The surface this antibody Fv covers lies on the RhoGAP domain of srGAP1 (UniProt Q91Z69). At its center is a loop with an exposed arginine, and the surrounding helices and loops present acidic, basic and hydrophobic side chains. Every structure and every effect on binding described here is computed, not measured.

Target: GRRNSHARHQDSGQVIPLIVESCIRFINLYGLQHQGIFRVSGSQVEVNDIKNSFERGENPLSDEQSNHDINSVAGVLKLYFRGLENPLFPKERFTDLISCIRIDNLYERALHIRKLLLTLPRSVLIVMRYLFAFLNHLSQYSDENMMDPYNLAICFGPTLMPVPEIQDQVSCQAHVNEIVKTIIIHHETIF

Starting Fv: VH: QVQLVQSGAEVKKPGASVKVSCKASGYTFTYYWMNWVRQAPGQGLEWMGDIYPGSGNTNYAQKFQGRVTMTRDTSISTAYMELSRLRSDDTAVYYCARDEWDLTGSYGMDVWGQGTTVTVSS VL: DIQMTQSPSFLSASVGDRVTITCRASQGIRDYLAWYQQKPEKAPKRLIYAASTLQSGVPSRFSGSGSGTEFTLTISSLQPEDFATYYCQQYKSWPYTFGQGTKLEIK

Predicted starting complex, target first:
């Protein structure tokens, strides 16, 4: 593969994957007011082309590439997380994470979620912090983009925290959506 | 056999309200956005809004803000659209339509109800 | 809102003809376009999504093409059951918007 030499200034040994950073930076620059971002499906051809370019060590989302379809860039981000061998939120933590829904006080719920997440590897937490800060920021434009924290949780949550096969998919999905929504809203408390 | 079955025709006077139901079967009702689209006689199709039945979250077209309310009852897999302060130009066929979507996102409306005719006349 | 304009509004053709309907968007919508067929007194039926992807169960004589702002629906050999009104619809952004329709009648 080929690498963009400017993108690899590592901080204390932890690095946000270039594809994640590039998609989020692109959306921050061009996509915050884009209606239905993460809900409208991206072009499958464009999503795959962008993903394959990153796999070859290229960065197709550089500044001179500002004409990329926002839905397709959002789709690349979703495809990246869907393709992880281990989900961002590990299946081993699933039951404990969704049980936090029983905590009615949202601030206390956030603190319990933080406690559970602090047991994860630092590299995972760095990616989570970056992603959820971005999702919270994006949700602040919901009057224009129509993507409040709950809509973002519906559209992205199942990718980030997939329900394990041994669990009831229908009932657990509502709990996943609520927990992911909580994390988007209270990301500063949690991370 | 995914199916959307709507309530029967309604005749209303100007100023009244109408509530149309859409009963879903053959799929998991709470996983798919439900759209409402209307068609005035001899006219094209007009999107009114949608609801996510799993949460009740709604999005309304600007034209219908303040007059439309979309709800659902997940225990009977039924979506509802209520339009208030009816006018003669609200005479139309009202459709519910399931939004086809998966983890990648939405692809438009793949399954439609049979339509409910609402006639508004004095 | 993204405006969708179809042409022609009305088309008369014979069984066996090749028919082309055009749809134009007021701004770029990439391939976020669906085509619907509606027969009198019936709900619309989706034929094509993603500009060119044929819905399962739709005959192969239907095809779609285009991207950006200009799209076409083609029926390669018109059959008696194809006489209907056809609508394009963008799903790039809210609100979803439809073309005004193209009514296809028997010549």
């Amino acid at each position: 593969g080929r690498r963009n030499s400017h993108a690899r200034h590592q901080d204390s040994g932890q690095v946000i994957p270039l594809i994640v950073e590039s998609c989020i930076r692109f959306i921050n620059l061009y996509g915050l007011q884009h209606q239905g971002i993460f809900r409208v499906s991206g072009s499958q051809v464009e999503v795959n082309d962008i993903k394959n370019s990153f796999e070859r060590g290229e960065n197709p989302l550089s500044d001179e590439q500002s004409n990329h379809d926002i839905n397709s860039v959002a789709g690349v981000l979703k495809l990246y997380f869907r393709g992880l061998e281990n989900p961002l939120f590990p299946k081993e933590r699933f039951t404990d994470l969704i049980s936090c829904i029983r905590i009615d006080n949202l601030y206390e719920r956030a603190l319990h979620i933080r406690k559970l997440l602090l047991t994860l590897p630092r590299s995972v937490l760095i990616v989570m912090r970056y992603l959820f800060a971005f999702l919270n920021h994006l949700s602040q434009y919901s009057d224009e983009n129509m993507m409040d924290p709950y809509n973002l949780a519906i559209c992205f949550g199942p990718t980030l925290m997939p329900v394990p096969e041994i669990q009831d998919q229908v009932s657990c999905q509502a709990h996943v959506n609520e927990i992911v929504k909580t994390i988007i809203i209270h990301h500063e408390t949690i991370f | 056999q995914v199916q959307l079955v709507q309530s029967g025709a309604e005749v209303k006077k100007p100023g009244a309200s109408v509530k149309v139901s859409c009963k879903a079967s053959g799929y998991t009702f709470t996983y798919y956005w439900m759209n409402w689209v209307r068609q005035a006689p001899g006219q094209g199709l007009e999107w009114m809004g949608d609801i996510y039945p799993g949460s009740g979250n709604t999005n309304y077209a600007q034209k219908f803000q303040g007059r439309v309310t979309m709800t659902r009852d997940t225990s009977i897999s039924t979506a509802y659209m209520e339009l208030s302060r009816l006018r003669s130009d609200d005479t139309a066929v009202y459709y519910c339509a399931r939004d086809e979507w998966d983890l990648t996102g939405s692809y438009g409306m793949d399954v439609w109800g049979q339509g409910t005719t609402v006639t508004v006349s004095s | 809102d993204i405006q969708m304009t179809q042409s022609p509004s009305f088309l008369s053709a014979s069984v066996g003809d090749r028919v082309t309907i055009t749809c134009r968007a007021s701004q770029g919508i990439r391939d976020y376009l669906a085509w619907y067929q509606q027969k009198p007194e019936k709900a619309p039926k989706r034929l094509i999504y993603a500009a060119s992807t044929l819905q399962s169960g739709v005959p192969s004589r239907f095809s779609g093409s285009g991207s950006g702002t200009e799209f076409t629906l083609t029926i390669s050999s018109l059959q008696p059951e194809d006489f209907a009104t056809y609508y394009c619809q963008q799903y790039k952004s809210w609100p979803y918007t439809f073309g005004q329709g193209t009514k296809l009648e028997i010549k």

Residues are numbered sequentially along each chain, not by an antibody scheme. In the starting model, heavy-chain D50 and D99 form salt bridges with target R39, and heavy-chain W33 rests against it. Light-chain Y32 lies between the same target loop and target D69 and N71. Each variant is built on and compared with the best design so far, called the template.

The first variant is heavy-chain Y107->L + light-chain W94->L. The tyrosine rests on target S41, while the tryptophan lies against target Q35, G36, R39 and M146 and makes a backbone hydrogen bond to Q35. Predicted affinity stays about the same, and the template is kept. Heavy-chain L107 still meets target S41, but light-chain L94 retains only target M146. Small shifts in heavy-chain packing may compensate, or the tryptophan's contacts may be worth less than they appear.

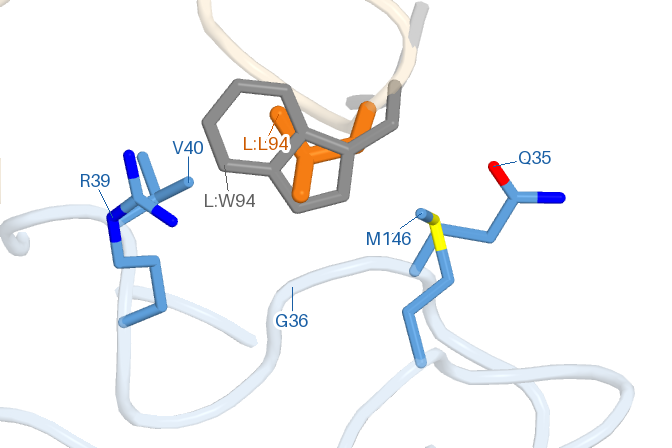
Light-chain W94->L beside target Q35, G36, R39 and M146, with the old side chain gray, the new one orange and target residues blue. In every panel, a dashed line is a polar contact in that particular model; the text follows the consensus of the predictions, so the two can differ.

Next comes heavy-chain Y31->S + light-chain W94->Y + light-chain Y96->W. Heavy-chain Y31 hydrogen-bonds to the backbone of target Q169 and leans on Q173. Light-chain W94 sits as just described, and light-chain Y96 has no consistent partner. Predicted affinity falls slightly, so none of these is kept. The serine makes no lasting contact, the new tyrosine hydrogen-bonds to target R39 in place of Q35, and the new tryptophan meets target R39 and V40. Meanwhile heavy-chain S106 loses its backbone pairing with target S41, so the added bulk may disturb the fit around the central loop.

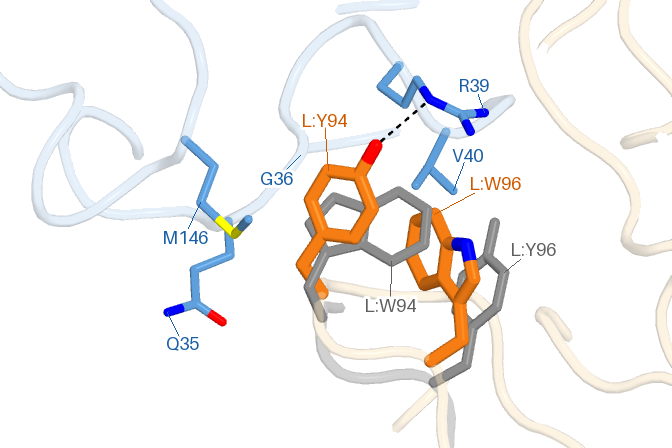
Light-chain W94->Y + Y96->W with target Q35, G36, R39, V40 and M146.

Heavy-chain L103->Y + T104->A alters CDR-H3. The leucine lies against target R82 and P158, with its backbone bonded to K78, and the threonine only grazes the central loop and target K78 and R82. The change in predicted affinity is negligible, and the template stands. The tyrosine keeps the backbone bond and the R82 contact, trading target P158 for L79, while the alanine remains marginal. Heavy-chain position 103 seems to accept either large side chain, perhaps because its hydrogen bond comes from the main chain.

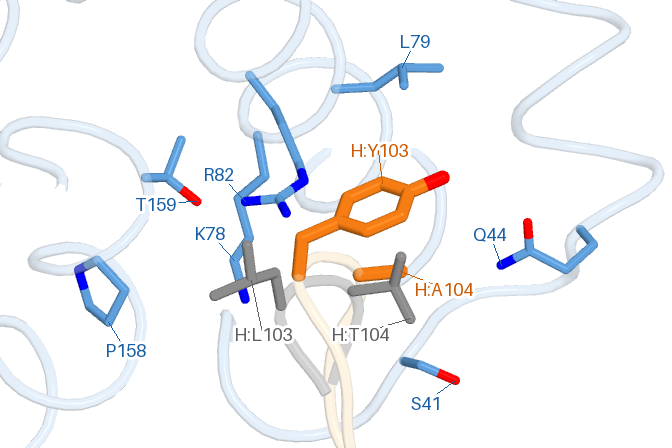
Heavy-chain L103->Y + T104->A among target S41, K78, L79, R82 and P158.

Heavy-chain Y31->S + light-chain S93->N replaces the CDR-H1 tyrosine that reaches target Q169 and Q173, along with a CDR-L3 serine that brushes target Q35. Predicted affinity rises sharply, and this becomes the template. The new serine has no stable contact, and the asparagine still only brushes Q35. Elsewhere, light-chain Y32 exchanges a hydrogen bond to the backbone of target S43 for one to N71. These contacts do not explain so large a gain, and neither substitution is tested alone.

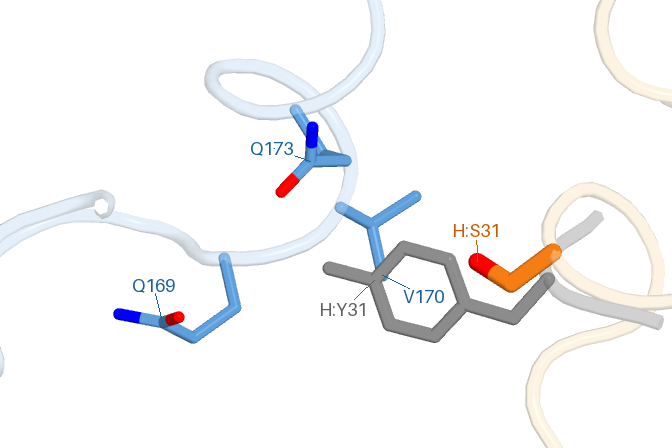
Heavy-chain Y31->S near target Q169, V170 and Q173.

In light-chain R30->K + Y91->L + W94->Y, the arginine being replaced forms salt bridges with target E46 and D69 and bonds to the backbone of N67. The tyrosine just reaches target V40, and the tryptophan contacts target Q35, G36, R39 and M146. There is a large fall in predicted affinity, and the variant is dropped. Its placement on the target is too uncertain for new contacts to be read. Lysine cannot spread hydrogen bonds as widely as arginine, which may matter beside two acids, but any of the three substitutions could be responsible.

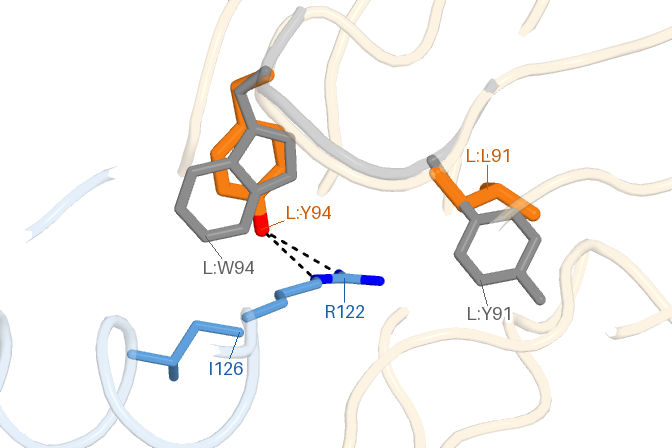
Light-chain W94->Y + Y91->L, with the template laid onto the variant's pose and target R122 and I126 drawn.

Heavy-chain Y52->H + G105->Q changes a CDR-H2 tyrosine resting on target I154 and a CDR-H3 glycine that skims the central loop and target K78. Predicted affinity falls, leaving the template in place. The histidine still meets I154, and the glutamine lies against target S41. Although heavy-chain D102 gains a salt bridge to target R82, heavy-chain L103 loses its hold on target K78 and R82, and heavy-chain T104 loses a hydrogen bond to S41. Glycine may permit a loop shape that glutamine cannot adopt, though the more polar histidine could also suit the isoleucine less well.

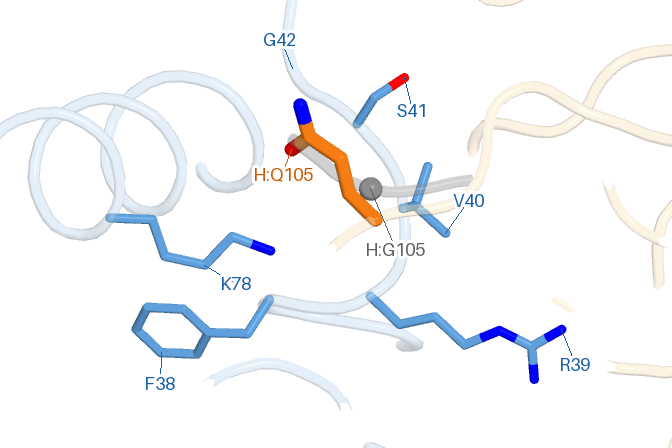
Heavy-chain G105->Q beside target R39, V40, S41 and K78.

Heavy-chain N59->Q + heavy-chain A61->D + light-chain N93->S involves only peripheral residues. The CDR-H2 asparagine grazes target R39 and M146, the framework alanine has no regular contact, and the light-chain asparagine brushes target Q35. Predicted affinity rises, and all three substitutions enter the template, restoring the original light chain. None makes a new contact, and light-chain R30 even loses its salt bridge to target E46. The contacts offer no clear reason for the gain.

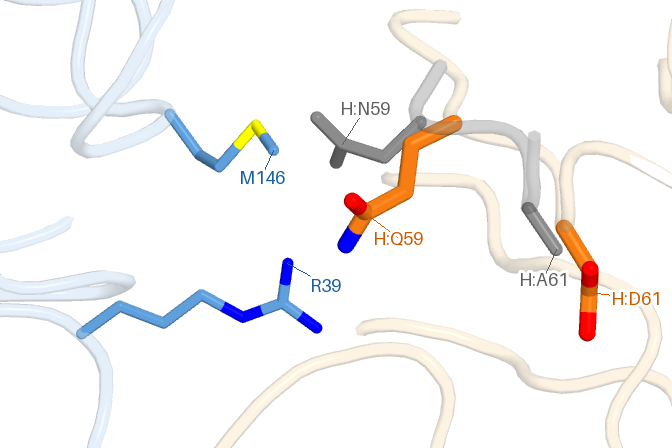
Heavy-chain N59->Q + A61->D with target R39 and M146.

Heavy-chain Q59->N + heavy-chain D61->A + light-chain K92->N reverses those two peripheral heavy-chain substitutions and replaces a CDR-L3 lysine that hardly reaches target Q35. Predicted affinity falls steeply, so the template is retained. The heavy-chain positions remain peripheral, and light-chain N92 grazes target N71, which loses its hydrogen bond to light-chain Y32. That bond appeared alongside the earlier large rise, so it may matter, but the reversions cannot be separated from the loss of the lysine.

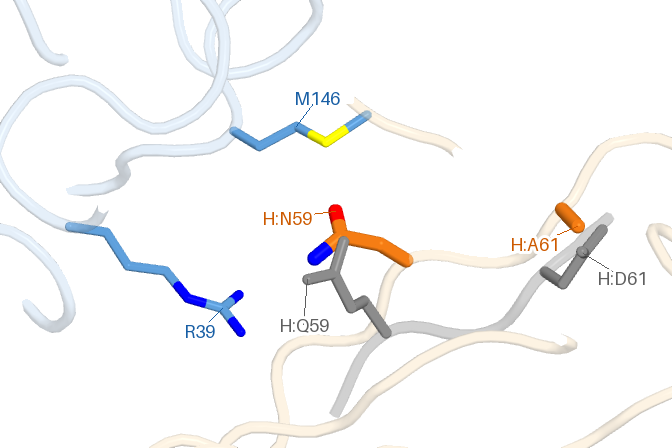
Heavy-chain Q59->N + D61->A with target R39 and M146.

Heavy-chain Q62->K changes a framework residue with no steady partner on the target. Predicted affinity is essentially level, and the substitution is not adopted. The lysine finds no partner either, which probably explains why the added charge matters so little.

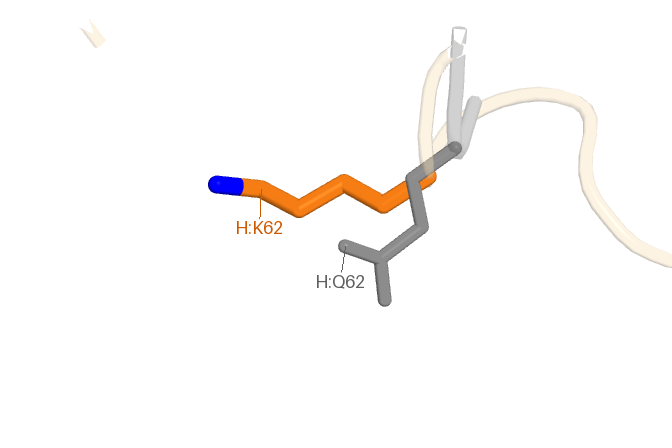
Heavy-chain Q62->K, with no target residue close enough to draw.

Heavy-chain Q62->R replaces the same noncontacting glutamine. Predicted affinity hardly moves, and the template stays. Arginine also leaves the interface as it was, suggesting that this position tolerates either basic side chain.

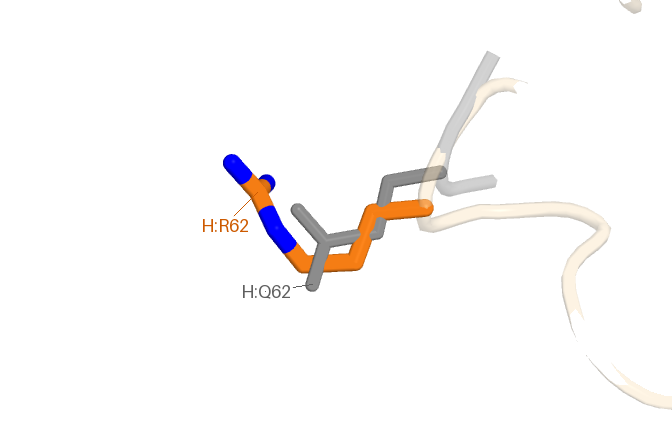
Heavy-chain Q62->R, with no target residue in drawing range.

Light-chain K92->N + W94->Y + Y96->W reworks CDR-L3. Here the lysine brushes target Q35, the tryptophan covers target Q35, G36 and R39, and the tyrosine has no lasting contact. The result is a large fall in predicted affinity, and the variant is discarded. No reliable binding pose emerges, so the cause is uncertain. The two aromatic substitutions accompanied only a slight fall earlier, whereas both variants with light-chain K92->N fall far, which casts suspicion on that substitution without isolating it.

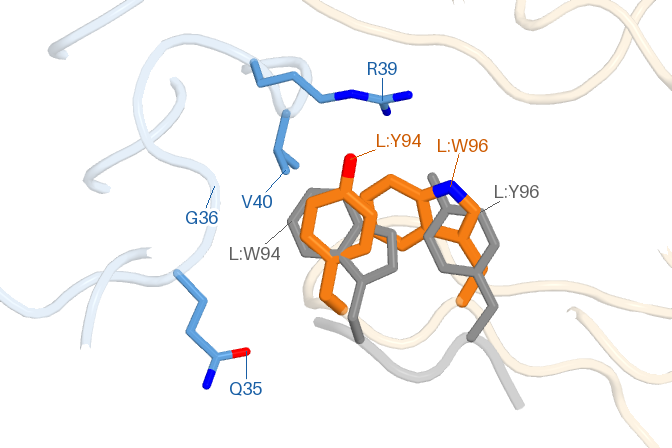
Light-chain W94->Y + Y96->W with target Q35, G36, R39 and V40.

Heavy-chain Q62->K + T104->Q combines the noncontacting framework position with a CDR-H3 threonine that hydrogen-bonds to target S41 in this template. Predicted affinity rises, and both are carried forward. The new glutamine hydrogen-bonds to the backbone of target G75, lies against and bonds to R82, and reaches K78 through its own backbone. The lysine still touches nothing and was neutral alone, so the gain most likely belongs to heavy-chain Q104. Its longer side chain, with an amide that both donates and accepts hydrogen bonds, appears to engage a helix that threonine can only graze.

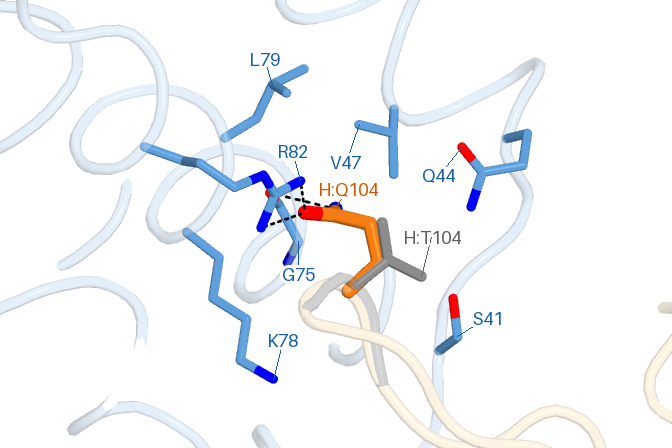
Heavy-chain T104->Q among target S41, Q44, G75, K78 and R82.

Heavy-chain G54->N + Q104->T replaces a CDR-H2 glycine with no regular contact and the glutamine bonded to target G75, K78 and R82. Predicted affinity falls a long way, and the template is unchanged. The asparagine gains a hydrogen bond to target Y150, while the threonine gives up those three partners for target S41 and Q44. Losing the glutamine's bonds probably accounts for part of the fall, and removing a loop glycine may add strain.

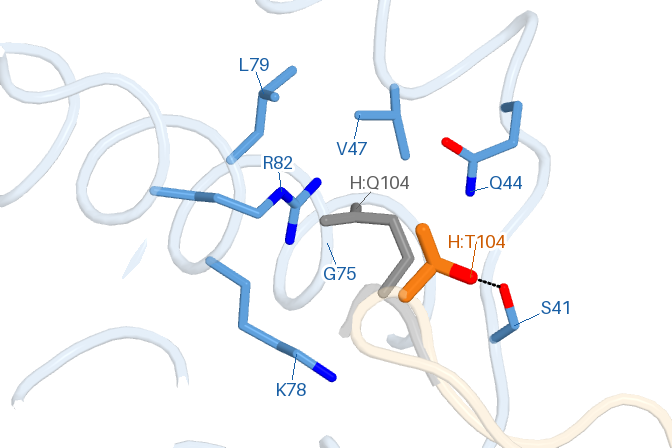
Heavy-chain Q104->T with target S41, Q44, G75, K78 and R82.

Heavy-chain S55->T + Q104->T pairs the same glutamine replacement with a change to the CDR-H2 serine resting on target Y150. Predicted affinity falls, and neither substitution is kept. Heavy-chain T55 shifts to target I154, and heavy-chain T104 again settles on target S41 and Q44. Two falls sharing this reversion support the case for glutamine, although each includes a second substitution.

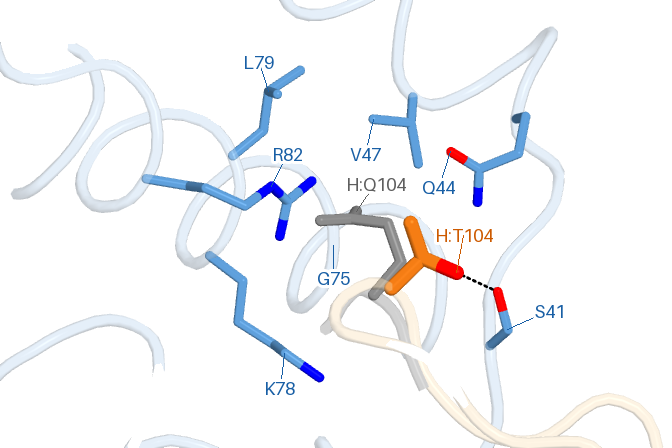
Heavy-chain Q104->T amid target S41, Q44, V47, G75, K78 and R82.

The best design overall is the template produced by heavy-chain Q62->K + T104->Q. It differs from the start by heavy-chain Y31->S + N59->Q + A61->D + Q62->K + T104->Q, has much higher predicted affinity, and has a confidently modelled interface.

Final Fv: VH: QVQLVQSGAEVKKPGASVKVSCKASGYTFTSYWMNWVRQAPGQGLEWMGDIYPGSGNTQYDKKFQGRVTMTRDTSISTAYMELSRLRSDDTAVYYCARDEWDLQGSYGMDVWGQGTTVTVSS VL: DIQMTQSPSFLSASVGDRVTITCRASQGIRDYLAWYQQKPEKAPKRLIYAASTLQSGVPSRFSGSGSGTEFTLTISSLQPEDFATYYCQQYKSWPYTFGQGTKLEIK

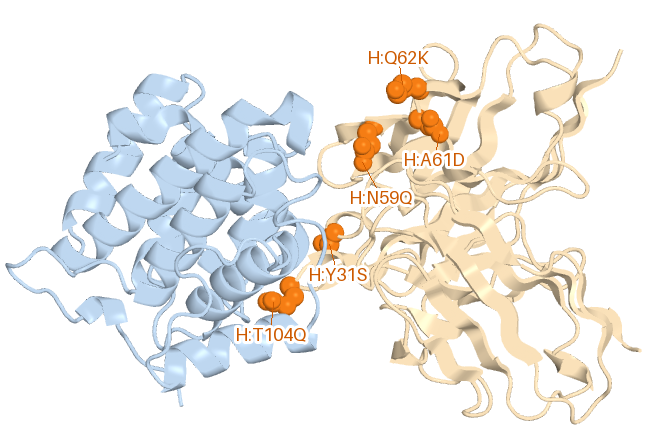
The whole final complex, with the target pale blue, the binder pale orange and side chains that differ from the start as orange spheres.

The predictions favor a binder that surrounds target R39 with acids and aromatic rings, here heavy-chain D50, D99, W33 and W101, and pairs with the central loop's backbone through heavy-chain S106. These positions were never varied, so their role is inferred from the models. The best-supported preference is glutamine at heavy-chain 104, bonding to target G75, K78 and R82, beside a large residue such as leucine or tyrosine at heavy-chain 103. Light-chain R30 and Y32 supply charge and hydrogen bonds around target N67, D69 and N71, while light-chain W94 covers target Q35 and M146, though leucine was tolerated there in one combination.

Serine at heavy-chain 31, glutamine at 59 and aspartate at 61 accompany predicted gains without individual proof, and heavy-chain 62 appears permissive. The predictions disfavor the combinations that replace heavy-chain G54 or G105, or light-chain R30 or K92, as well as those that return heavy-chain 104 to threonine.